# Shaping an antibody Fv against an ABM domain-containing protein

The target is an ABM domain-containing protein from Venturiales: MSLDPNSLVYVVAQLKVAPGKLDEVLGGFTEMASKVEAGEPGCLSYQYFYNEKDGELAVFEIYKDMAAVEAHRNSEHFKEATGARSEGLFTEPPKFSILQRKGGFRRF

The starting Fv has a heavy chain (HC) and a light chain (LC), each numbered sequentially: VH: QVHLEESGGGLVKPGGSLRLSCVASGFTFSDYEMSWIRQAPGKGLEWLSYIDDGGLLISNADSMKGRFTISRDNARSSLYLQVHSLRVEDTAVYYCARDKREGGRPLVLGDHWGQGTLVTVSS VL: QSALTQPPSASGTPGQRVTISCSGSSSKIRGYYVHWYQQLPGTAPKLLIYSNNKRPSGVPDRFSGSRSGTSASLAISGLRSEDEADYYCAAQNWFVFISVFGTGTKVTVL

Backbone model:
């Protein structure tokens, strides 16, 4: 089955990791990604990236539709990760954007 | 001048339903996120629900899940709250409030509020 | 979600400084913004302080907010009779727009 890339929902989140907290943050994202892969068939891709110079983590997410985005944000694993477990891990509120694909290609 | 005006309140029996409305003026409604908040007589404020500027992202208080549905019509500069299965404890003044993000980050909850609409649930 | 805890009342004479605390029994304030609202009798709430310590345009600088650890505080310096009102804090989650209000504090000017 082939999905139309222009009908998908793309999300980018940017987070500033607090000094000394990277290992805990990455451990949290390992757990999040595992639970998303197992429990959210509407999430087509969930990847996170880190820039050491800036202390910034970026999350790139692809969903089949906005209902899948809502399912992610209402999930128990999302509520757990964004609740008490997030205390002291980041230095400012995250920035996130919901994006429409405007072009490009993907070889893989 | 930013203005928010709620309507649709009134007297209703337990188990009933209402549709609350909030009409916005004096700003570009489609640029702003919105919340519903209520206040029972003589009690404090209770946040109920949030909707983003495009109507794509919704968050609800756990206590309201399944009974309250927030929506918006940007073409009419209007926010709605559909309330079902009303109970006596839902008696309150219901406020709409304008929220704001800046640069994609949360900034403020309720920088402007309407004057509220009273819902009374009584047998 | 339980409400944030505020003292039920606070009082002072004109010119005094009054502080109001806001704390979470089960929430952590570091991943949240705290906002403050004034509610005059019979009226809708009005924003006083947002994002922990910022004042919107038109709010006098005698109102100030601060936050540390698990609690936040609103200070009213130079208390005036028109400050007699109910005051609420709210905590807004950084990641989702799930918010919780405090229990409210009635400020009386003696």
């Amino acid at each position: 089955m082939s999905l139309d890339p222009n009908s998908l929902v793309y999300v980018v989140a940017q987070l500033k990791v607090a000094p000394g907290k990277l290992d805990e943050v990455l451990g949290g994202f390992t757990e999040m990604a595992s639970k998303v892969e197992a429990g959210e068939p509407g999430c087509l891709s969930y990847q996170y990236f880190y820039n050491e110079k800036d202390g910034e983590l970026a999350v790139f997410e692809i969903y089949k539709d906005m209902a899948a985005v809502e399912a992610h944000r209402n999930s128990e694993h999302f509520k757990e990760a964004t609740g008490a477990r997030s205390e002291g891990l980041f230095t400012e509120p995250p920035k996130f954007s919901i994006l429409q694909r405007k072009g490009g290609f993907r070889r893989f | 001048q930013v203005h928010l005006e709620e309507s649709g309140g009134g007297l209703v029996k337990p188990g009933g339903s209402l549709r609350l409305s909030c009409v916005a003026s004096g700003f570009t409604f489609s640029d702003y996120e919105m919340s519903w908040i209520r206040q029972a007589p003589g009690k404090g404020l209770e946040w109920l629900s949030y909707i983003d500027d495009g109507g794509l992202l919704i968050s609800n208080a756990d206590s309201m899940k399944g009974r309250f549905t927030i929506s918006r019509d940007n073409a009419r500069s209007s926010l709605y709250l559909q309330v079902h299965s009303l109970r006596v404890e839902d008696t309150a003044v219901y406020y709409c409030a304008r929220d704001k993000r800046e640069g994609g980050r949360p900034l403020v909850l309720g920088d402007h509020w309407g004057q509220g609409t009273l819902v009374t649930v009584s047998s | 979600q339980s409400a944030l805890t505020q003292p039920p009342s606070a009082s002072g004479t004109p010119g005094q400084r009054v502080t109001i605390s806001c704390s979470g029994s089960s929430s952590k304030i570091r991943g949240y913004y705290v906002h403050w609202y004034q509610q005059l009798p019979g009226t809708a709430p009005k924003l006083l302080i947002y994002s922990n310590n910022k004042r919107p345009s038109g709010v006098p600088d005698r109102f100030s907010g601060s936050r540390s650890g698990t609690s936040a505080s609103l200070a009213i310096s130079g208390l005036r009779s028109e400050d007699e009102a109910d005051y609420y804090c709210a905590a807004q989650n950084w990641f989702v727009f799930i918010s919780v209000f405090g229990t409210g504090t009635k400020v009386t000017v003696l």

Every structure and outcome described here is a model's prediction, plausible but never checked by measurement.

## The light-chain loops

Does LC R30Q improve binding, or is it a liability? Neither, as it is predicted to be neutral. The CDR-L1 arginine rests against E87 in a target loop, and glutamine keeps that contact while adding a hydrogen bond to it. The new bond may simply offset the loss of a positive charge near an acid. The starting design remains the incumbent, the best design so far.

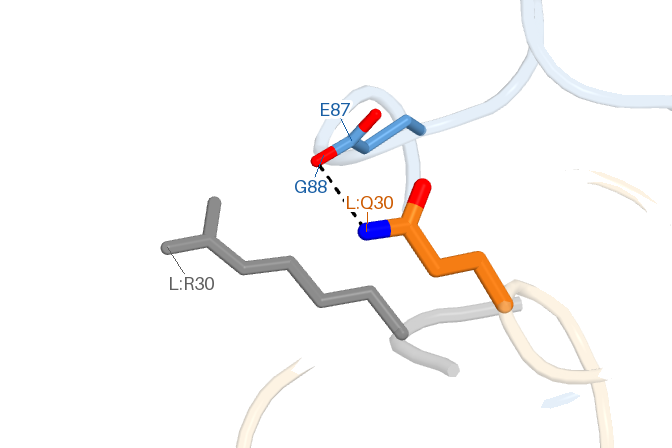
LC R30Q beside target E87 and G88, with the old side chain gray, the new one orange and the target's residues blue. These views use one predicted model apiece and draw its polar contacts as dashes; the text follows the consensus of the predictions, so the two can differ.

What would you expect from LC V96Q? Expect stronger binding, according to the model. Valine at this CDR-L3 position touches F78 in a target helix. Glutamine instead hydrogen-bonds to target T82 and the backbone of target K79, while neighboring LC F97 comes to lie against target R73. The longer, polar side chain probably helps by reaching partners that valine cannot bond with. This variant becomes the incumbent.

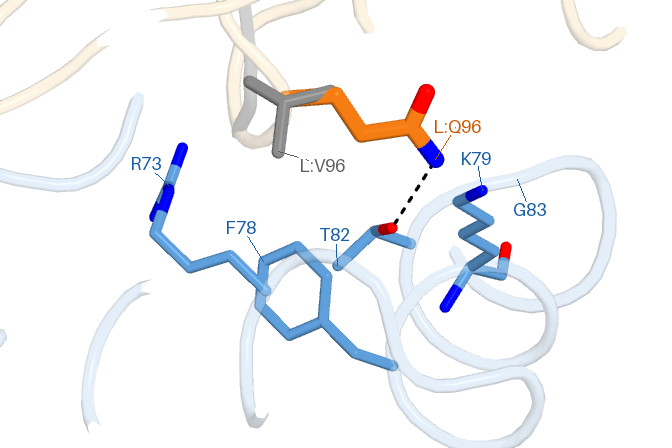
LC V96Q with target R73, F78, K79, T82 and G83.

## CDR-H2 and the target's strand

Is HC D52R bad news for binding? Yes, predicted binding suffers. Neither residue at this CDR-H2 position holds a lasting contact with the target. The losses appear in CDR-H3, where HC R105 gives up its hydrogen bond to the backbone of target P93 and its contacts with target P94 and K95. Replacing a small acid with a long, positive side chain may disturb the neighboring loop. The mutation is dropped.

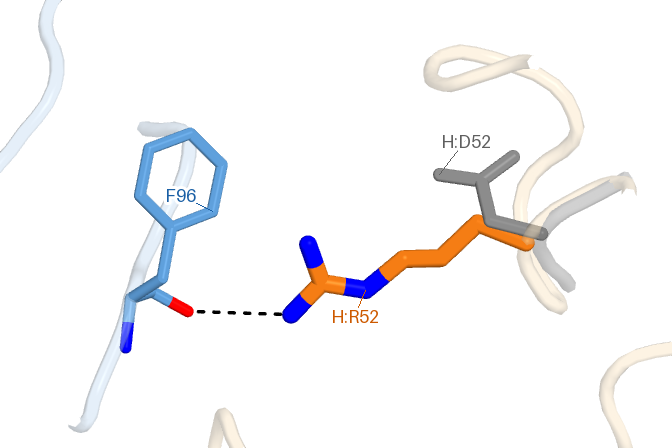
HC D52R with target F96.

How, does HC L57P change binding? It erodes binding in the model. The CDR-H2 leucine lies against F96 and I98, hydrophobic residues on a target strand, whereas proline keeps no stable contact. Proline has less reach and restricts the backbone, and either could explain the loss. A new hydrogen bond from the LC S27 backbone to target E87 does not make up for it, so leucine stays.

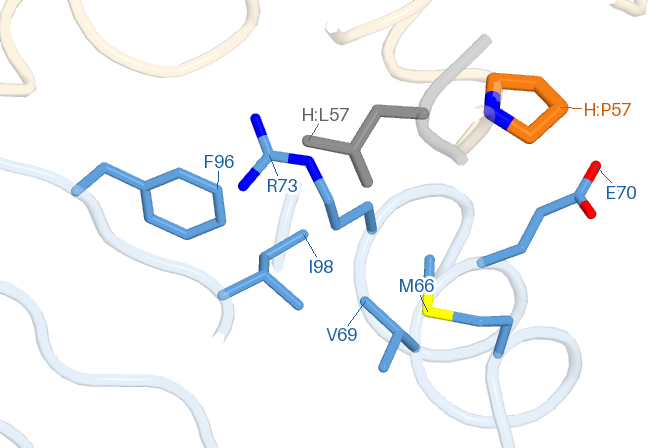
HC L57P with target M66, V69, E70, R73, F96 and I98.

## Around the target's proline loop

Is LC W94I an improvement or a liability? It improves predicted binding by a large margin. The CDR-L3 tryptophan covers target E92, P93 and P94, while isoleucine touches only the prolines.

The surroundings shift too. LC R67, in the framework, forms a salt bridge with target E87, LC R30 reaches target A84, and HC L107 replaces HC P106 against target P93. HC K65 also moves clear of the like-charged target K79. A smaller hydrophobic side chain seems to let the whole interface settle more comfortably. This variant is the new incumbent.

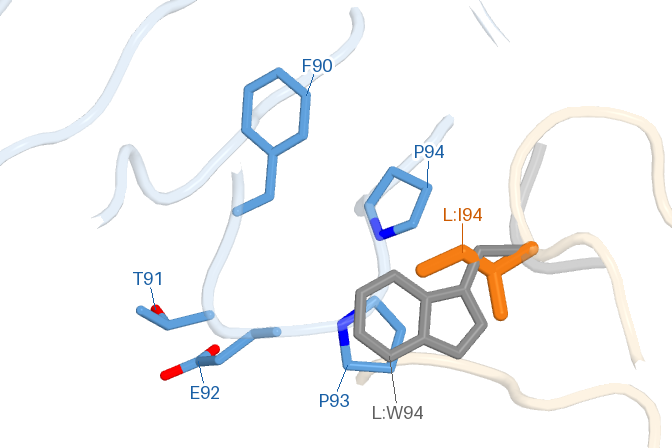
LC W94I with target F90, T91, E92, P93 and P94.

What should happen with LC Y33F? Expect weaker binding, the prediction says. Both rings at this CDR-L1 position lie against target P93, but with phenylalanine, HC L107 loses that proline and HC R105 sits near the like-charged target K95. Tyrosine's hydroxyl shows no hydrogen bond to the target, so it may act indirectly by positioning nearby loops. Tyrosine is kept.

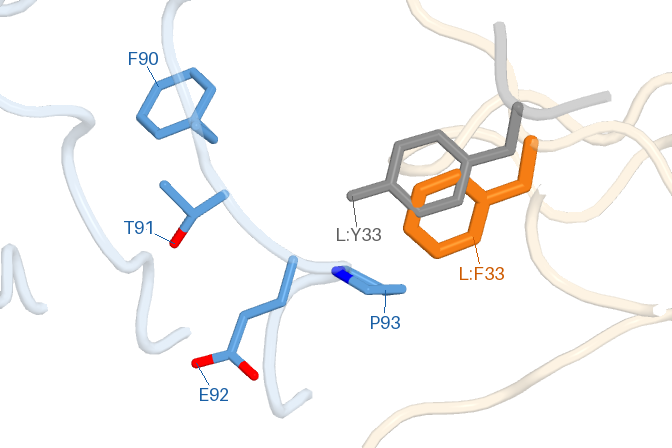
LC Y33F with target F90, T91, E92 and P93.

Does HC V108Q spell trouble for binding? No, the modelled effect is neutral. Neither valine nor glutamine at this CDR-H3 position engages the target consistently, which probably explains why a polar replacement matters so little. The incumbent stands.

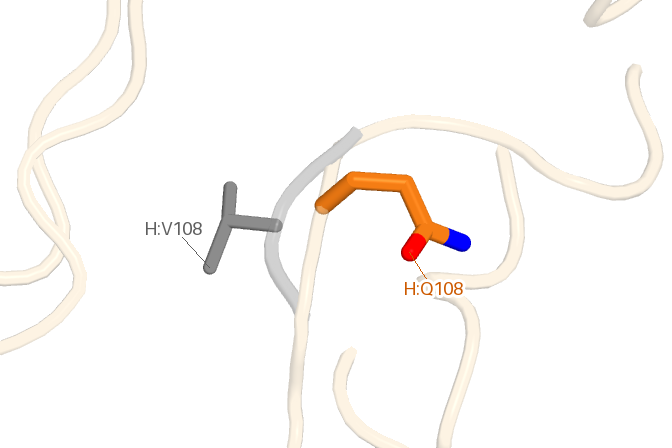
HC V108Q, with no target residue near enough to be drawn.

What does LC Y33G do to binding? It is predicted to weaken it. Glycine removes the ring that rests on target P93 and leaves nothing in its place, although LC F95 picks up a contact with target S86. Aromatic rings stack well against proline, but the phenylalanine result suggests that this site prefers the whole tyrosine, hydroxyl included. The mutation is discarded.

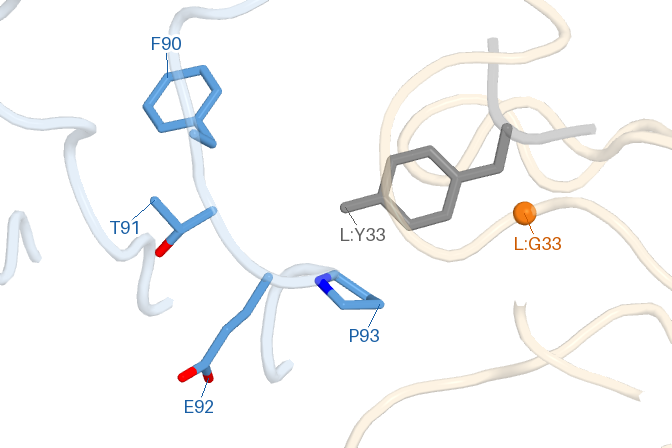
LC Y33G with target F90, T91, E92 and P93.

## CDR-L1 and the CDR3 loops

Does LC R30K help binding or hinder it? Neither, as predicted binding is about the same. Lysine keeps both the positive charge and arginine's contacts with target A84 and E87, while farther away HC L56 slips off target I98. Together with the glutamine result, this suggests that the position accepts various long, polar side chains. Arginine remains in the incumbent.

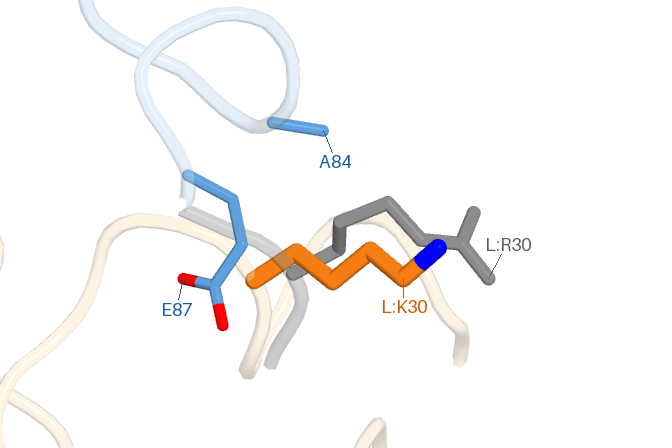
LC R30K with target A84 and E87.

What would you expect if HC P106S were applied? Expect roughly unchanged binding in the model. In the incumbent, this CDR-H3 proline only grazes target P93 and P94, and serine makes no lasting contact. There seems to be little to lose here, and the variant is not carried forward.

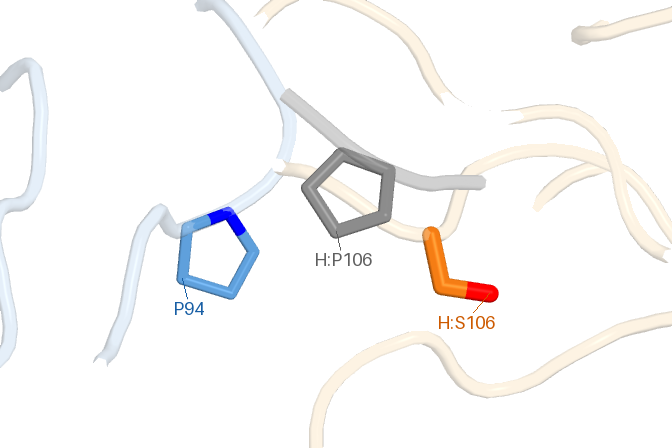
HC P106S with target P94.

Is LC I94M bad news for binding? No, it is good news, because predicted binding rises. Methionine stays against target P93 but leaves target P94. HC P106 regains its contact with target P93, while HC R105 and L107 no longer rest against that ring.

These exchanges do not explain the gain by themselves. One reading that fits all three residues tried at LC 94 is that the site prefers a slim hydrophobic side chain to a bulky ring, with flexible methionine adapting best. This variant takes over as the incumbent.

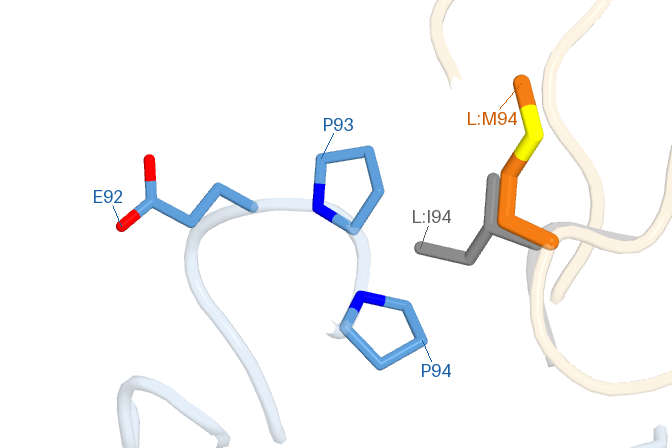
LC I94M with target E92, P93 and P94.

## CDR-H2 and CDR-L1

Briefly, how does HC L56N affect binding? It lowers predicted binding. The CDR-H2 leucine sits against I98 on the target's strand, whereas asparagine touches M66 in a target helix, and HC P106 loses target P93. A short, polar amide is probably a poor partner for these hydrophobic residues. Leucine is retained.

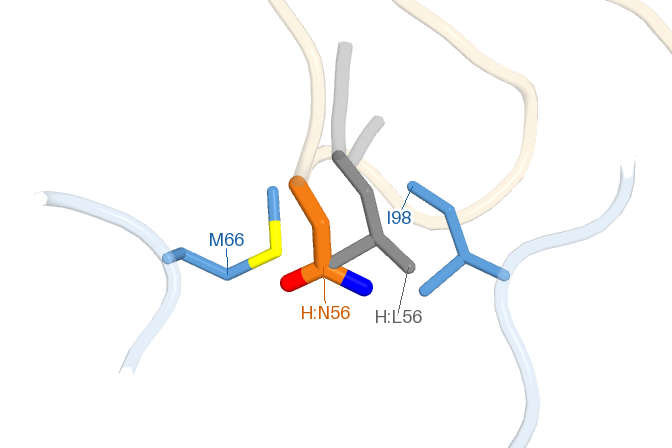
HC L56N with target M66 and I98.

Is LC G31N an asset or a liability? It is a severe liability in the prediction. The CDR-L1 glycine hydrogen-bonds to target E87 through its backbone. Asparagine loses that bond, instead leaning on target E87 and hydrogen-bonding to target S86. The salt bridge to target E87 passes from LC R67 to LC R30.

CDR-H3 shifts as well. HC R105 loses its hydrogen bond to the backbone of target Q14 and displaces HC P106 at target P93, while HC G104 forms a backbone-to-backbone bond with target F96. Despite the new bonds, adding a side chain seems to spoil a close fit that glycine permits. The incumbent keeps glycine.

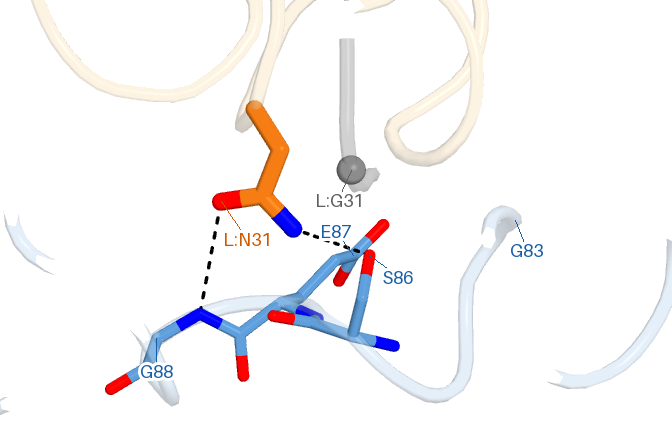
LC G31N with target G83, S86, E87 and G88.

What would you expect from LC Y33F now that methionine occupies LC 94? Expect weaker predicted binding again. Phenylalanine still meets target P93, but HC R105 no longer lies along target E92, and HC P106 comes away from target P93. In both backgrounds, removing the hydroxyl costs CDR-H3 contacts, which supports an indirect role for it. Tyrosine stays.

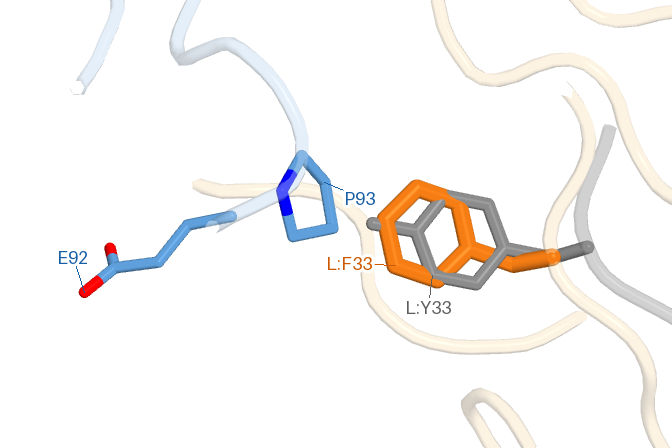
LC Y33F with target E92 and P93.

Is HC L57Q bad for binding? Yes, binding suffers in the model. Leucine rests on target I98, while glutamine leaves the strand and touches R73 in a target helix. Glutamine and proline both give up the strand contact and both do worse, so leucine's hydrophobic reach is probably what matters. The incumbent is unchanged.

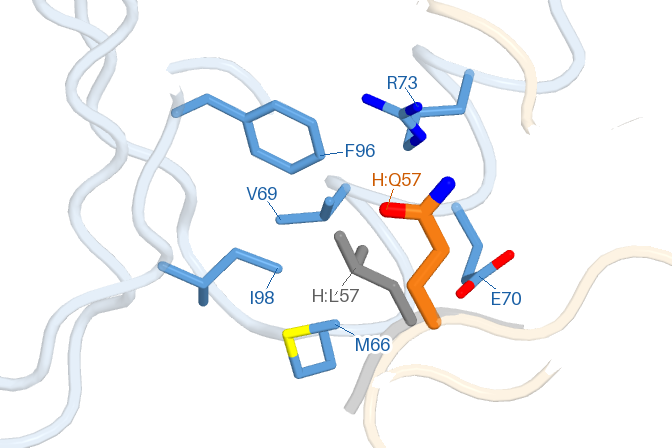
HC L57Q with target M66, V69, E70, R73, F96 and I98.

## What this target wants

The best design carries LC W94M+V96Q and is predicted, with a confidently modelled interface, to bind far better than the starting Fv: VH: QVHLEESGGGLVKPGGSLRLSCVASGFTFSDYEMSWIRQAPGKGLEWLSYIDDGGLLISNADSMKGRFTISRDNARSSLYLQVHSLRVEDTAVYYCARDKREGGRPLVLGDHWGQGTLVTVSS VL: QSALTQPPSASGTPGQRVTISCSGSSSKIRGYYVHWYQQLPGTAPKLLIYSNNKRPSGVPDRFSGSRSGTSASLAISGLRSEDEADYYCAAQNMFQFISVFGTGTKVTVL

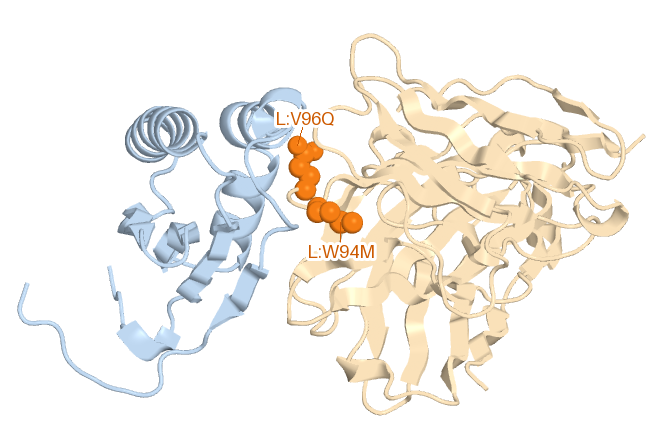
The final complex, with the target pale blue, the binder pale orange and the side chains that differ from the start as orange spheres.

Around target P93, the predictions favor a slim hydrophobic residue at LC 94, with methionine ahead of isoleucine and both well ahead of tryptophan, alongside tyrosine at LC 33. At the target helix bearing K79 and T82, they favor hydrogen-bonding glutamine over valine at LC 96. Beside target E87 they favor glycine at LC 31, and against target I98, leucines at HC 56 and 57.

Other positions carry the modelled interface but were never varied. LC F95 nestles against target L15, T82, F90 and P94, and LC F97 against target R73 and F96. HC R105 and LC R67 form salt bridges with target E92 and E87, respectively. LC 30, HC 106 and HC 108 tolerate the replacements tried, with no predicted benefit.

The predictions argue against crowding LC 31, trimming LC Y33 even by its hydroxyl, placing arginine at HC 52, and replacing the CDR-H2 leucines with polar amides or, at HC 57, proline. They favor a comfortable fit across the whole interface over simply adding bulk or hydrogen bonds.